The target was a DivIVA domain-containing protein from Nonomuraea, possibly one domain of a longer chain: MNRFPRVMGMRSGYDPAEVDALIGRIESTLGRGARDVDPVTADDVRRATFRPKRGGYHETAVDFALEAFVVALETQARSPIRLAMTEPTGEMLREEWFEAQAARVERVAFRPGRMGTGYNEDEVDAFLDRIVATLRGTTEYAVTAKEVREARFSTVLLRSGYLISDVDAFLAGISDVLEQRVTSP
The binder was a 71-residue minibinder, which began as this parent sequence: DFFDDLDAFDGADAAQVADYLLDFFDPSFLRRFVRRLRRRGVGFFGRPPGDEDYYFADLVLDALAEKLANQ

Computed backbone of the complex, before any changes:
Amino acid sequence: MNRFPRVMGMRSGYDPAEVDALIGRIESTLGRGARDVDPVTADDVRRATFRPKRGGYHETAVDFALEAFVVALETQARSPIRLAMTEPTGEMLREEWFEAQAARVERVAFRPGRMGTGYNEDEVDAFLDRIVATLRGTTEYAVTAKEVREARFSTVLLRSGYLISDVDAFLAGISDVLEQRVTSP
Amino acid sequence: DFFDDLDAFDGADAAQVADYLLDFFDPSFLRRFVRRLRRRGVGFFGRPPGDEDYYFADLVLDALAEKLANQ
Repeated sequence: MNRFPRVMGMRSGYDPAEVDALIGRIESTLGRGARDVDPVTADDVRRATFRPKRGGYHETAVDFALEAFVVALETQARSPIRLAMTEPTGEMLREEWFEAQAARVERVAFRPGRMGTGYNEDEVDAFLDRIVATLRGTTEYAVTAKEVREARFSTVLLRSGYLISDVDAFLAGISDVLEQRVTSP
Repeated sequence: DFFDDLDAFDGADAAQVADYLLDFFDPSFLRRFVRRLRRRGVGFFGRPPGDEDYYFADLVLDALAEKLANQ
């Protein structure tokens, strides 16, 4: 069966053989495929190109899935994020370390709230996006460590929310990261 | 008609992509992914997005959100 919808008629899409080969490598790298396949990085996926082929895979369908795989590959390439790398390590440049923290925030996943109770996902996600922009220096409205410690989110009932303890633990670690942005090496 | 040109996407195509992603990824990952893409927009590696790309991406996001809400 095809992994993705095919374009119809005389239109060109991505060569299915080339897409399937890359996806197979991604699935293997993420632990859901054949063993002993060459591993792939998120950057490999970003740089991938596919030959056009009549009746090939829908380009947007493939690109949508590759976006999800890039996020997943970046998450796997780094340790579980909860409290990892709360301090700069070794010879790492300060700028590289803050970019690594931004990537951690961008990729974090939280468990669902218990008994249908959890933090409003939209509010948490919006706040995490502000933190990412702050760590990358791409915003004029930077988030401070104090704002992170004092963050409040509405709770939801009977629908999907983020597990409160997961969010709180993660933000406590990010507060420490933001403190280090202010402190000179 | 844009959709009569046989290059149009439909709900079944979007559902196929959504089902593949739901089979592969944990629901919590997909919920976060869907919400991030709705705020930031969809990336289209190697090419600028056209109107059809945004339309199809919205269909997939809607399919994922609907399926995740029913879990």

The site centered on a target helix running from Glu59 to Ala72. Phe64, Leu66, Phe69, Val70 and Val71 gave it greasy surface, and Glu59, Asp63 and Glu67 gave it negative charge. Around it lay the target's N-terminal loop, including Phe4, Pro5 and Met8, a helix carrying Glu27 and Leu30, and a further acidic patch with Glu106, Asp125 and Asp129. The structures and the changes in binding described here were all computed; none was measured.

The first candidate carried three mutations: Arg32 to Asp, Phe44 to Gln and Arg47 to His. In the parent, the side chain of Arg32, in helix 3, hydrogen-bonded to the backbone of the target's Val105 and Glu106. Phe44, in a loop, packed on Thr60. Arg47, in the same loop, made salt bridges to Glu59 and Asp63 and a hydrogen bond to Thr60. The predicted binding was essentially unchanged, so the parent sequence stayed as it was. Asp32 kept only a slight contact with Glu106, Gln44 had no steady partner, and His47 held a hydrogen bond to Asp63. Losing positive charge beside acidic residues would normally be expected to cost something, so the contacts do not explain the level result.

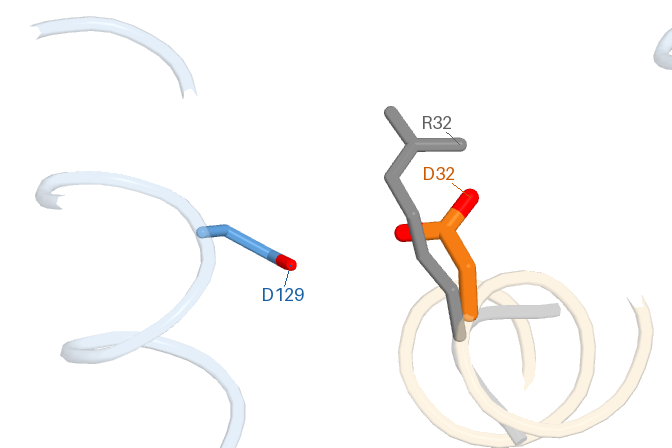
Arg32 to Asp on the binder, old side chain in gray and new in orange, with the target's Asp129 in blue. Throughout, dashed lines are the polar contacts of just the one model drawn; the discussion ignores those that don't recur across predictions.

The next candidate combined Phe24 to Pro, Phe29 to Lys and Arg35 to Ile. Phe24, in helix 2, lay against the target's Glu27, Leu30, Arg32 and Phe69, and its backbone hydrogen-bonded to Arg32. Phe29, in helix 3, packed on Val71, while Arg35 formed salt bridges with Glu121 and Asp122. This was computed to be strongly unfavorable, and the parent was kept. The model did not settle on a reliable placement, so the new contacts cannot be read. A likely factor is the removal of two aromatic side chains and one positive charge together, with proline also prone to disturb a helix.

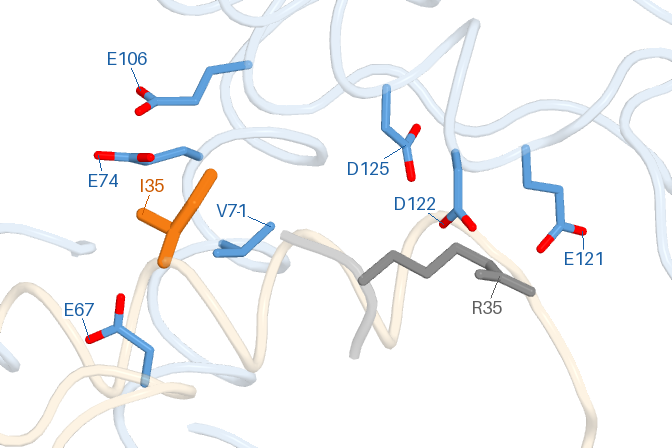
Arg35 to Ile on the binder, among target residues including Glu67, Val71, Glu106, Glu121 and Asp122.

Then came Asp13 to Gln with Gly43 to Ser. Asp13, in helix 2, packed on the target's Pro5; Gly43, in the loop before Phe44, only grazed Glu67. The pair scored above the parent in the prediction, and both mutations were carried forward. Gln13 still packed on Pro5, and its side chain added a hydrogen bond to the backbone of Arg6. Ser43 made only light contact with Asp63 and Glu67. Elsewhere, Arg47 gained a hydrogen bond to Tyr14, while Phe9 lost its packing on His58 and Gln16 its hydrogen bond to the backbone of Asn2. The uncharged, polar Gln13 may have helped, but the two mutations were not separated.

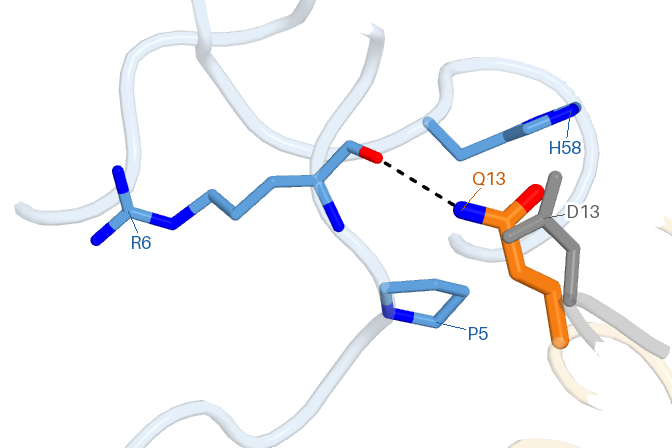
Asp13 to Gln on the binder, with the target's Pro5, Arg6 and His58.

From this new parent, a candidate took Phe44 to Tyr and Phe45 to Ala. Phe44 now touched Thr60 and Asp63 lightly. Its neighbor Phe45 was far busier, packing on Arg46, Asp63, Leu66, Glu67 and Val70 of the target. The change was predicted to hurt, and the parent stood. Tyr44 packed on Thr60, Asp63 and Phe64, but Ala45 kept only Leu66, plus a hydrogen bond from its own backbone to Glu67. The small alanine probably gave up too much hydrophobic surface.

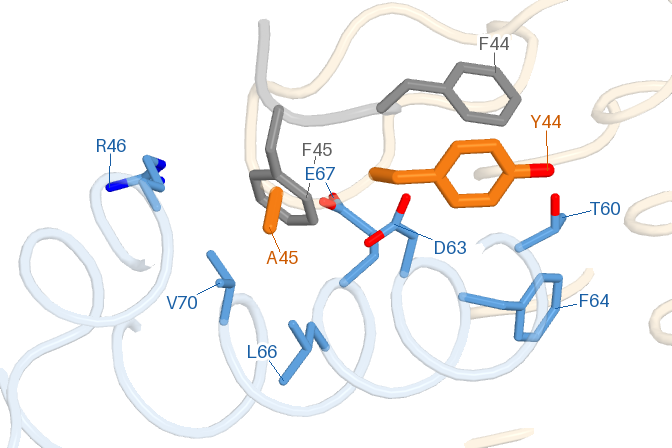
Phe44 to Tyr and Phe45 to Ala on the binder, with target residues including Thr60, Asp63, Phe64, Leu66 and Val70.

Another candidate joined Leu37 to Ile, Phe45 to Gly and Asp53 to Ala. Leu37, in helix 3, packed on the target's Phe64; Phe45 had its five partners; Asp53, in helix 4, hydrogen-bonded to Thr60. A predicted loss followed, and none of the three was kept. Ile37 packed on Glu67 instead of Phe64, Gly45 grazed Arg46, and Ala53 packed on Thr60 without the hydrogen bond. Arg47 also lost its hydrogen bonds to Tyr14 and Thr60. Glycine has no side chain to replace the phenyl ring, which is a plausible part of the cost.

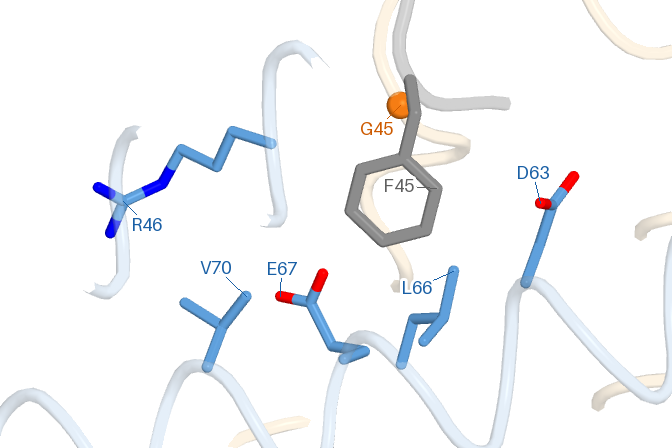
Phe45 to Gly on the binder, with the target's Arg46, Asp63, Leu66, Glu67 and Val70.

Phe25 to Ser was then paired with Phe45 to Leu. Phe25, in the loop between helices 2 and 3, packed on the target's Ala68, Phe69 and Ala72, and Phe45 was placed as before. The pair scored far below the parent in the prediction and was dropped. Ser25 had no steady contact, and Leu45 kept only Leu66. A small polar residue probably suits that greasy patch poorly, though the share of each mutation is unknown.

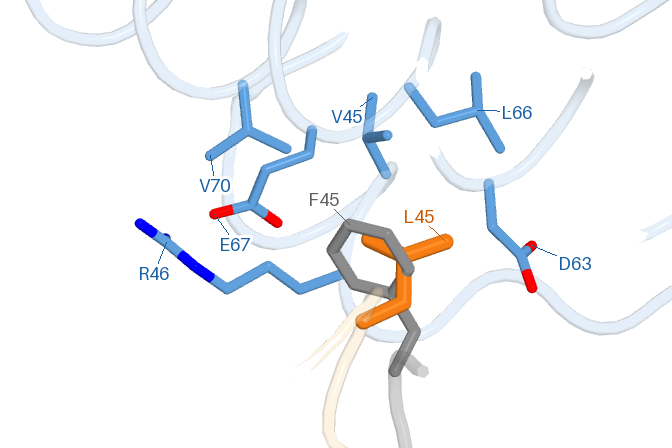
Phe45 to Leu on the binder, with target residues including Arg46, Asp63, Leu66, Glu67 and Val70.

The following candidate held Leu37 to Gly, Phe44 to Tyr and Val60 to Ile. Leu37 and Val60, the latter in helix 4, both packed on the target's Phe64; Phe44 lightly touched Thr60 and Asp63. Together they were computed to be favorable, and all three entered the parent sequence. Gly37 touched nothing steadily, Tyr44 kept the same light contacts, and Ile60 still packed on Phe64. Arg36 gained a salt bridge with Glu67, while Arg35 lost one with Asp122 and Arg47 its hydrogen bond to Tyr14. The new salt bridge may have contributed, but the contacts do not show which mutation mattered.

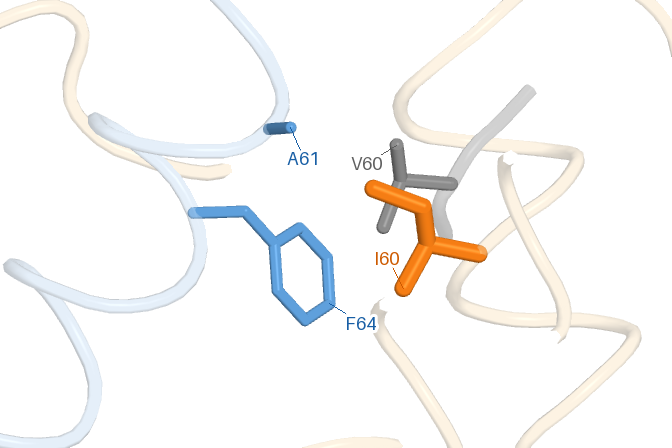
Val60 to Ile on the binder, with the target's Ala61 and Phe64.

Next, Tyr20 to His, Phe33 to Ile and Phe45 to Val were made together. Tyr20, in helix 2, packed on the target's Phe4 and Phe69 and hydrogen-bonded to Glu27. Phe33, in helix 3, packed on Phe64, Glu67, Ala68 and Val71, and Phe45 kept its five partners. This trio was expected to hurt binding badly, and the parent was unchanged. No trustworthy arrangement emerged, so the fate of each contact is unclear. Three sizeable aromatic side chains had shrunk at once, a probable reason.

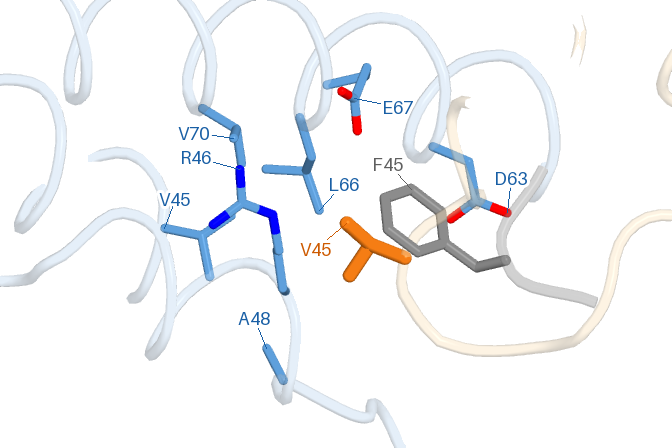
Phe45 to Val on the binder, with target residues including Arg46, Asp63, Leu66, Glu67 and Val70.

A candidate with Asp7 to Glu and Leu61 to Ala followed. Asp7, in helix 1, had no steady target contact, whereas Leu61, in helix 4, packed on Phe64. The pair scored below the parent in the prediction and went no further. Glu7 still touched nothing, and Ala61 only brushed Phe64. Arg36 also lost its salt bridge with Glu67, although Arg35 gained one with Asp122. The smaller side chain at 61 probably left Phe64 less well covered.

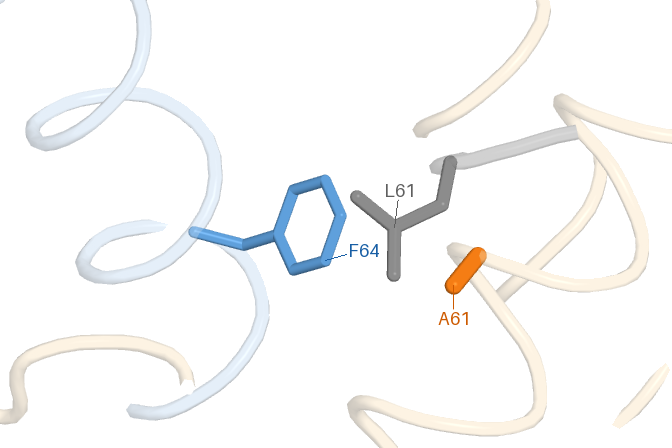
Leu61 to Ala on the binder, with the target's Phe64.

Phe24 to Arg came with Arg47 to His. Phe24 packed on the target's Glu27, Leu30, Arg32 and Phe69; Arg47 packed on Glu59 and made salt bridges to Glu59 and Asp63. The combination was computed to be unfavorable, so the parent remained. Arg24 formed a salt bridge with Glu27 and a side-chain hydrogen bond to the backbone of Asn2, while its own backbone kept the hydrogen bond to Arg32. His47 still packed on Glu59 and hydrogen-bonded to Asp63. Tyr20, however, lost its hydrogen bond to Glu27. The new polar contacts apparently did not make up for the lost aromatic packing.

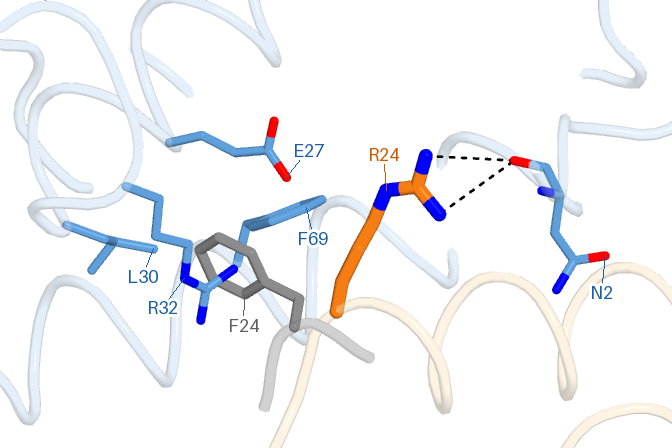
Phe24 to Arg on the binder, with the target's Asn2, Glu27, Leu30, Arg32 and Phe69.

Ser28 to Asn and Ser43 to Glu formed another candidate. Ser28, at the start of helix 3, had no steady contact; Ser43 lightly touched the target's Asp63 and Glu67. There was a predicted loss, and neither mutation was kept. Asn28 packed on Phe110, but Glu43 sat close to Glu67, and Arg36 lost its salt bridge with that same residue. Repulsion between like charges is a reasonable suspect.

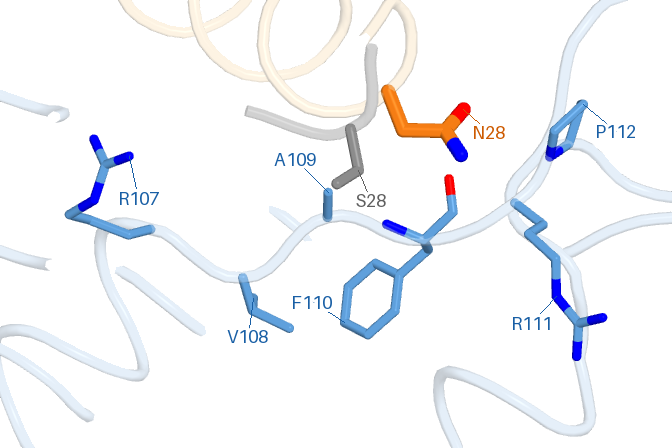
Ser28 to Asn on the binder, with target residues including Arg107, Phe110 and Pro112.

Phe3 to Glu, Phe45 to Gly and Gly50 to Ser were tested next. Phe3, in helix 1, and Gly50, in a loop, had no steady target contact, while Phe45 held its usual five. Binding was predicted to be much weaker, and the parent was retained. None of the three new residues made a steady contact. Val42, Tyr44 and Ala57 picked up packing on Glu67, Asp63 and Phe64 respectively, apparently without filling the gap left by the ring.

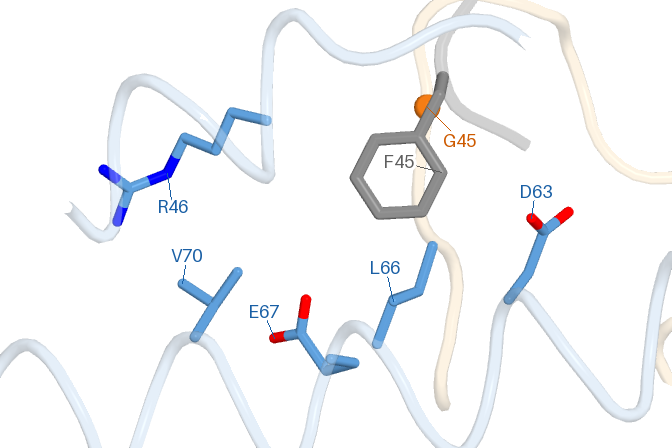
Phe45 to Gly on the binder, in a later parent sequence, with the target's Arg46, Asp63, Leu66, Glu67 and Val70.

Asp7 to Glu returned, this time with Phe9 to Leu. Asp7 again touched nothing, and Phe9, in the loop after helix 1, packed on the target's Met8. The prediction barely moved, and the parent was left alone. Leu9 still packed on Met8, and Glu7 stayed free of the target. One hydrophobic side chain had replaced another, which fits the level result.

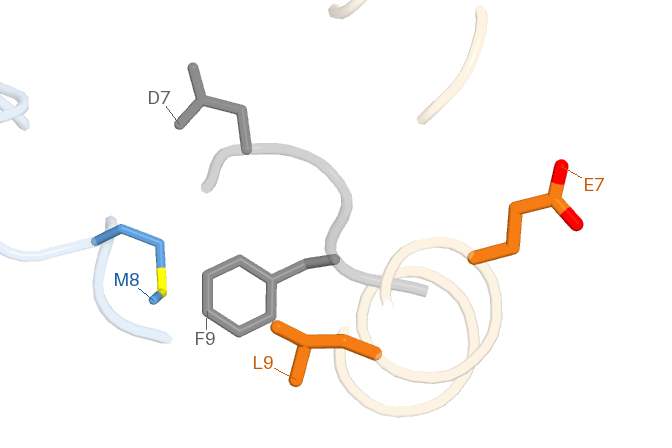
Asp7 to Glu and Phe9 to Leu on the binder, with the target's Met8.

A further candidate combined Asp7 to Glu, Phe45 to Ala and Asp53 to Ala. Asp7 was idle, Phe45 held its five partners, and Asp53 hydrogen-bonded to the target's Thr60. These mutations were expected to hurt, and they were set aside. Ala45 kept Leu66 and a backbone hydrogen bond to Glu67, Ala53 merely grazed Thr60, and Arg47 lost its salt bridge with Glu59. Lost hydrophobic surface at 45 and lost polarity at 53 may both have counted.

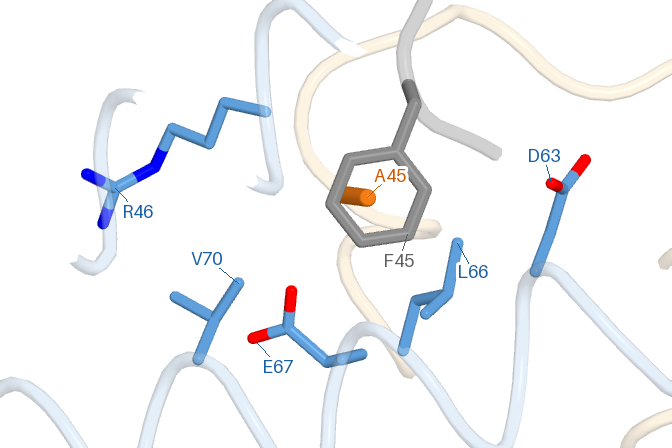
Phe45 to Ala on the binder, with the target's Arg46, Asp63, Leu66, Glu67 and Val70.

Gln13 to Ala was paired with Phe29 to Trp. Gln13 packed on the target's Pro5 and hydrogen-bonded to the backbone of Arg6; Phe29 packed on Ala68, Val71 and Ala72. The prediction put this pair below the parent, which was kept. Ala13 still packed on Pro5 but had lost the hydrogen bond, and Trp29 touched the same three residues as before. The missing polar group at 13 is one possible cause.

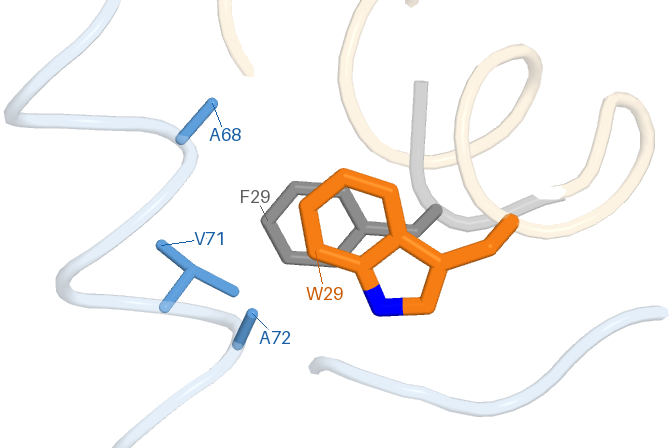
Phe29 to Trp on the binder, with the target's Ala68, Val71 and Ala72.

Arg36 to Ala and Arg39 to Ser were made together in helix 3. Arg36 formed a salt bridge with the target's Glu67, and Arg39 lightly touched Asp129. A large predicted loss resulted, and the parent sequence was not altered. Neither new residue had a steady contact. Removing two positive charges facing an acidic surface is the likely reason.

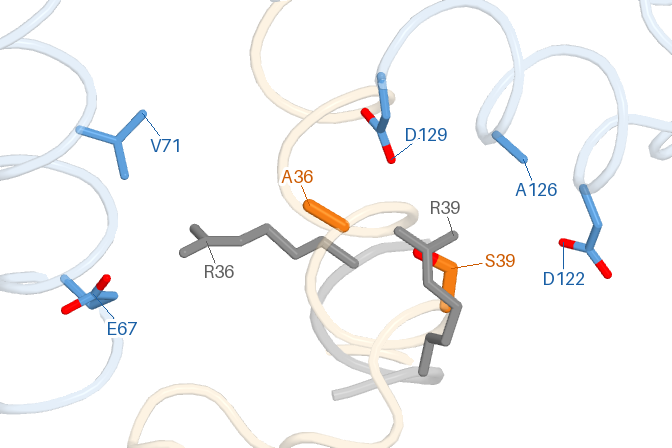
Arg36 to Ala and Arg39 to Ser on the binder, with target residues including Glu67, Asp122 and Asp129.

The best design overall was therefore the starting sequence with Asp13 to Gln, Leu37 to Gly, Gly43 to Ser, Phe44 to Tyr and Val60 to Ile. It was predicted to bind far better than the start: DFFDDLDAFDGAQAAQVADYLLDFFDPSFLRRFVRRGRRRGVSYFGRPPGDEDYYFADLILDALAEKLANQ

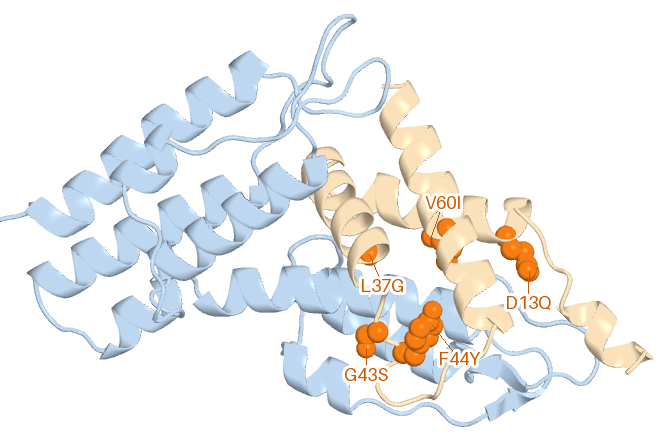
The whole complex, with the target in pale blue, the binder in pale orange, and the side chains that differ from the start as orange spheres.

For this target, the predictions favor a binder that covers the helix from Glu59 to Ala72 with large hydrophobic side chains. Phe45 carried the clearest signal: Ala, Gly, Leu and Val all came with losses, though always alongside other mutations. Phe24, Phe25 and Phe33, with Tyr20, also appear worth keeping aromatic, and Leu61 worth keeping large, with the same caution. Position 60 accepted Ile against Phe64, and position 9 took Phe or Leu. Position 37 tolerated Gly within a favorable set, so not every greasy contact was essential.

Around that core, the predictions favor positive charge at 36 and 39, facing Glu67 and Asp129, and probably at 35. Position 47 is less certain, since His appeared in both a neutral and an unfavorable candidate. Gln at 13 and Asp at 53 suit polar contacts with Arg6 and Thr60. What the predictions advise against is small or polar residues in the aromatic core, and added negative charge near Glu67, as with Glu43.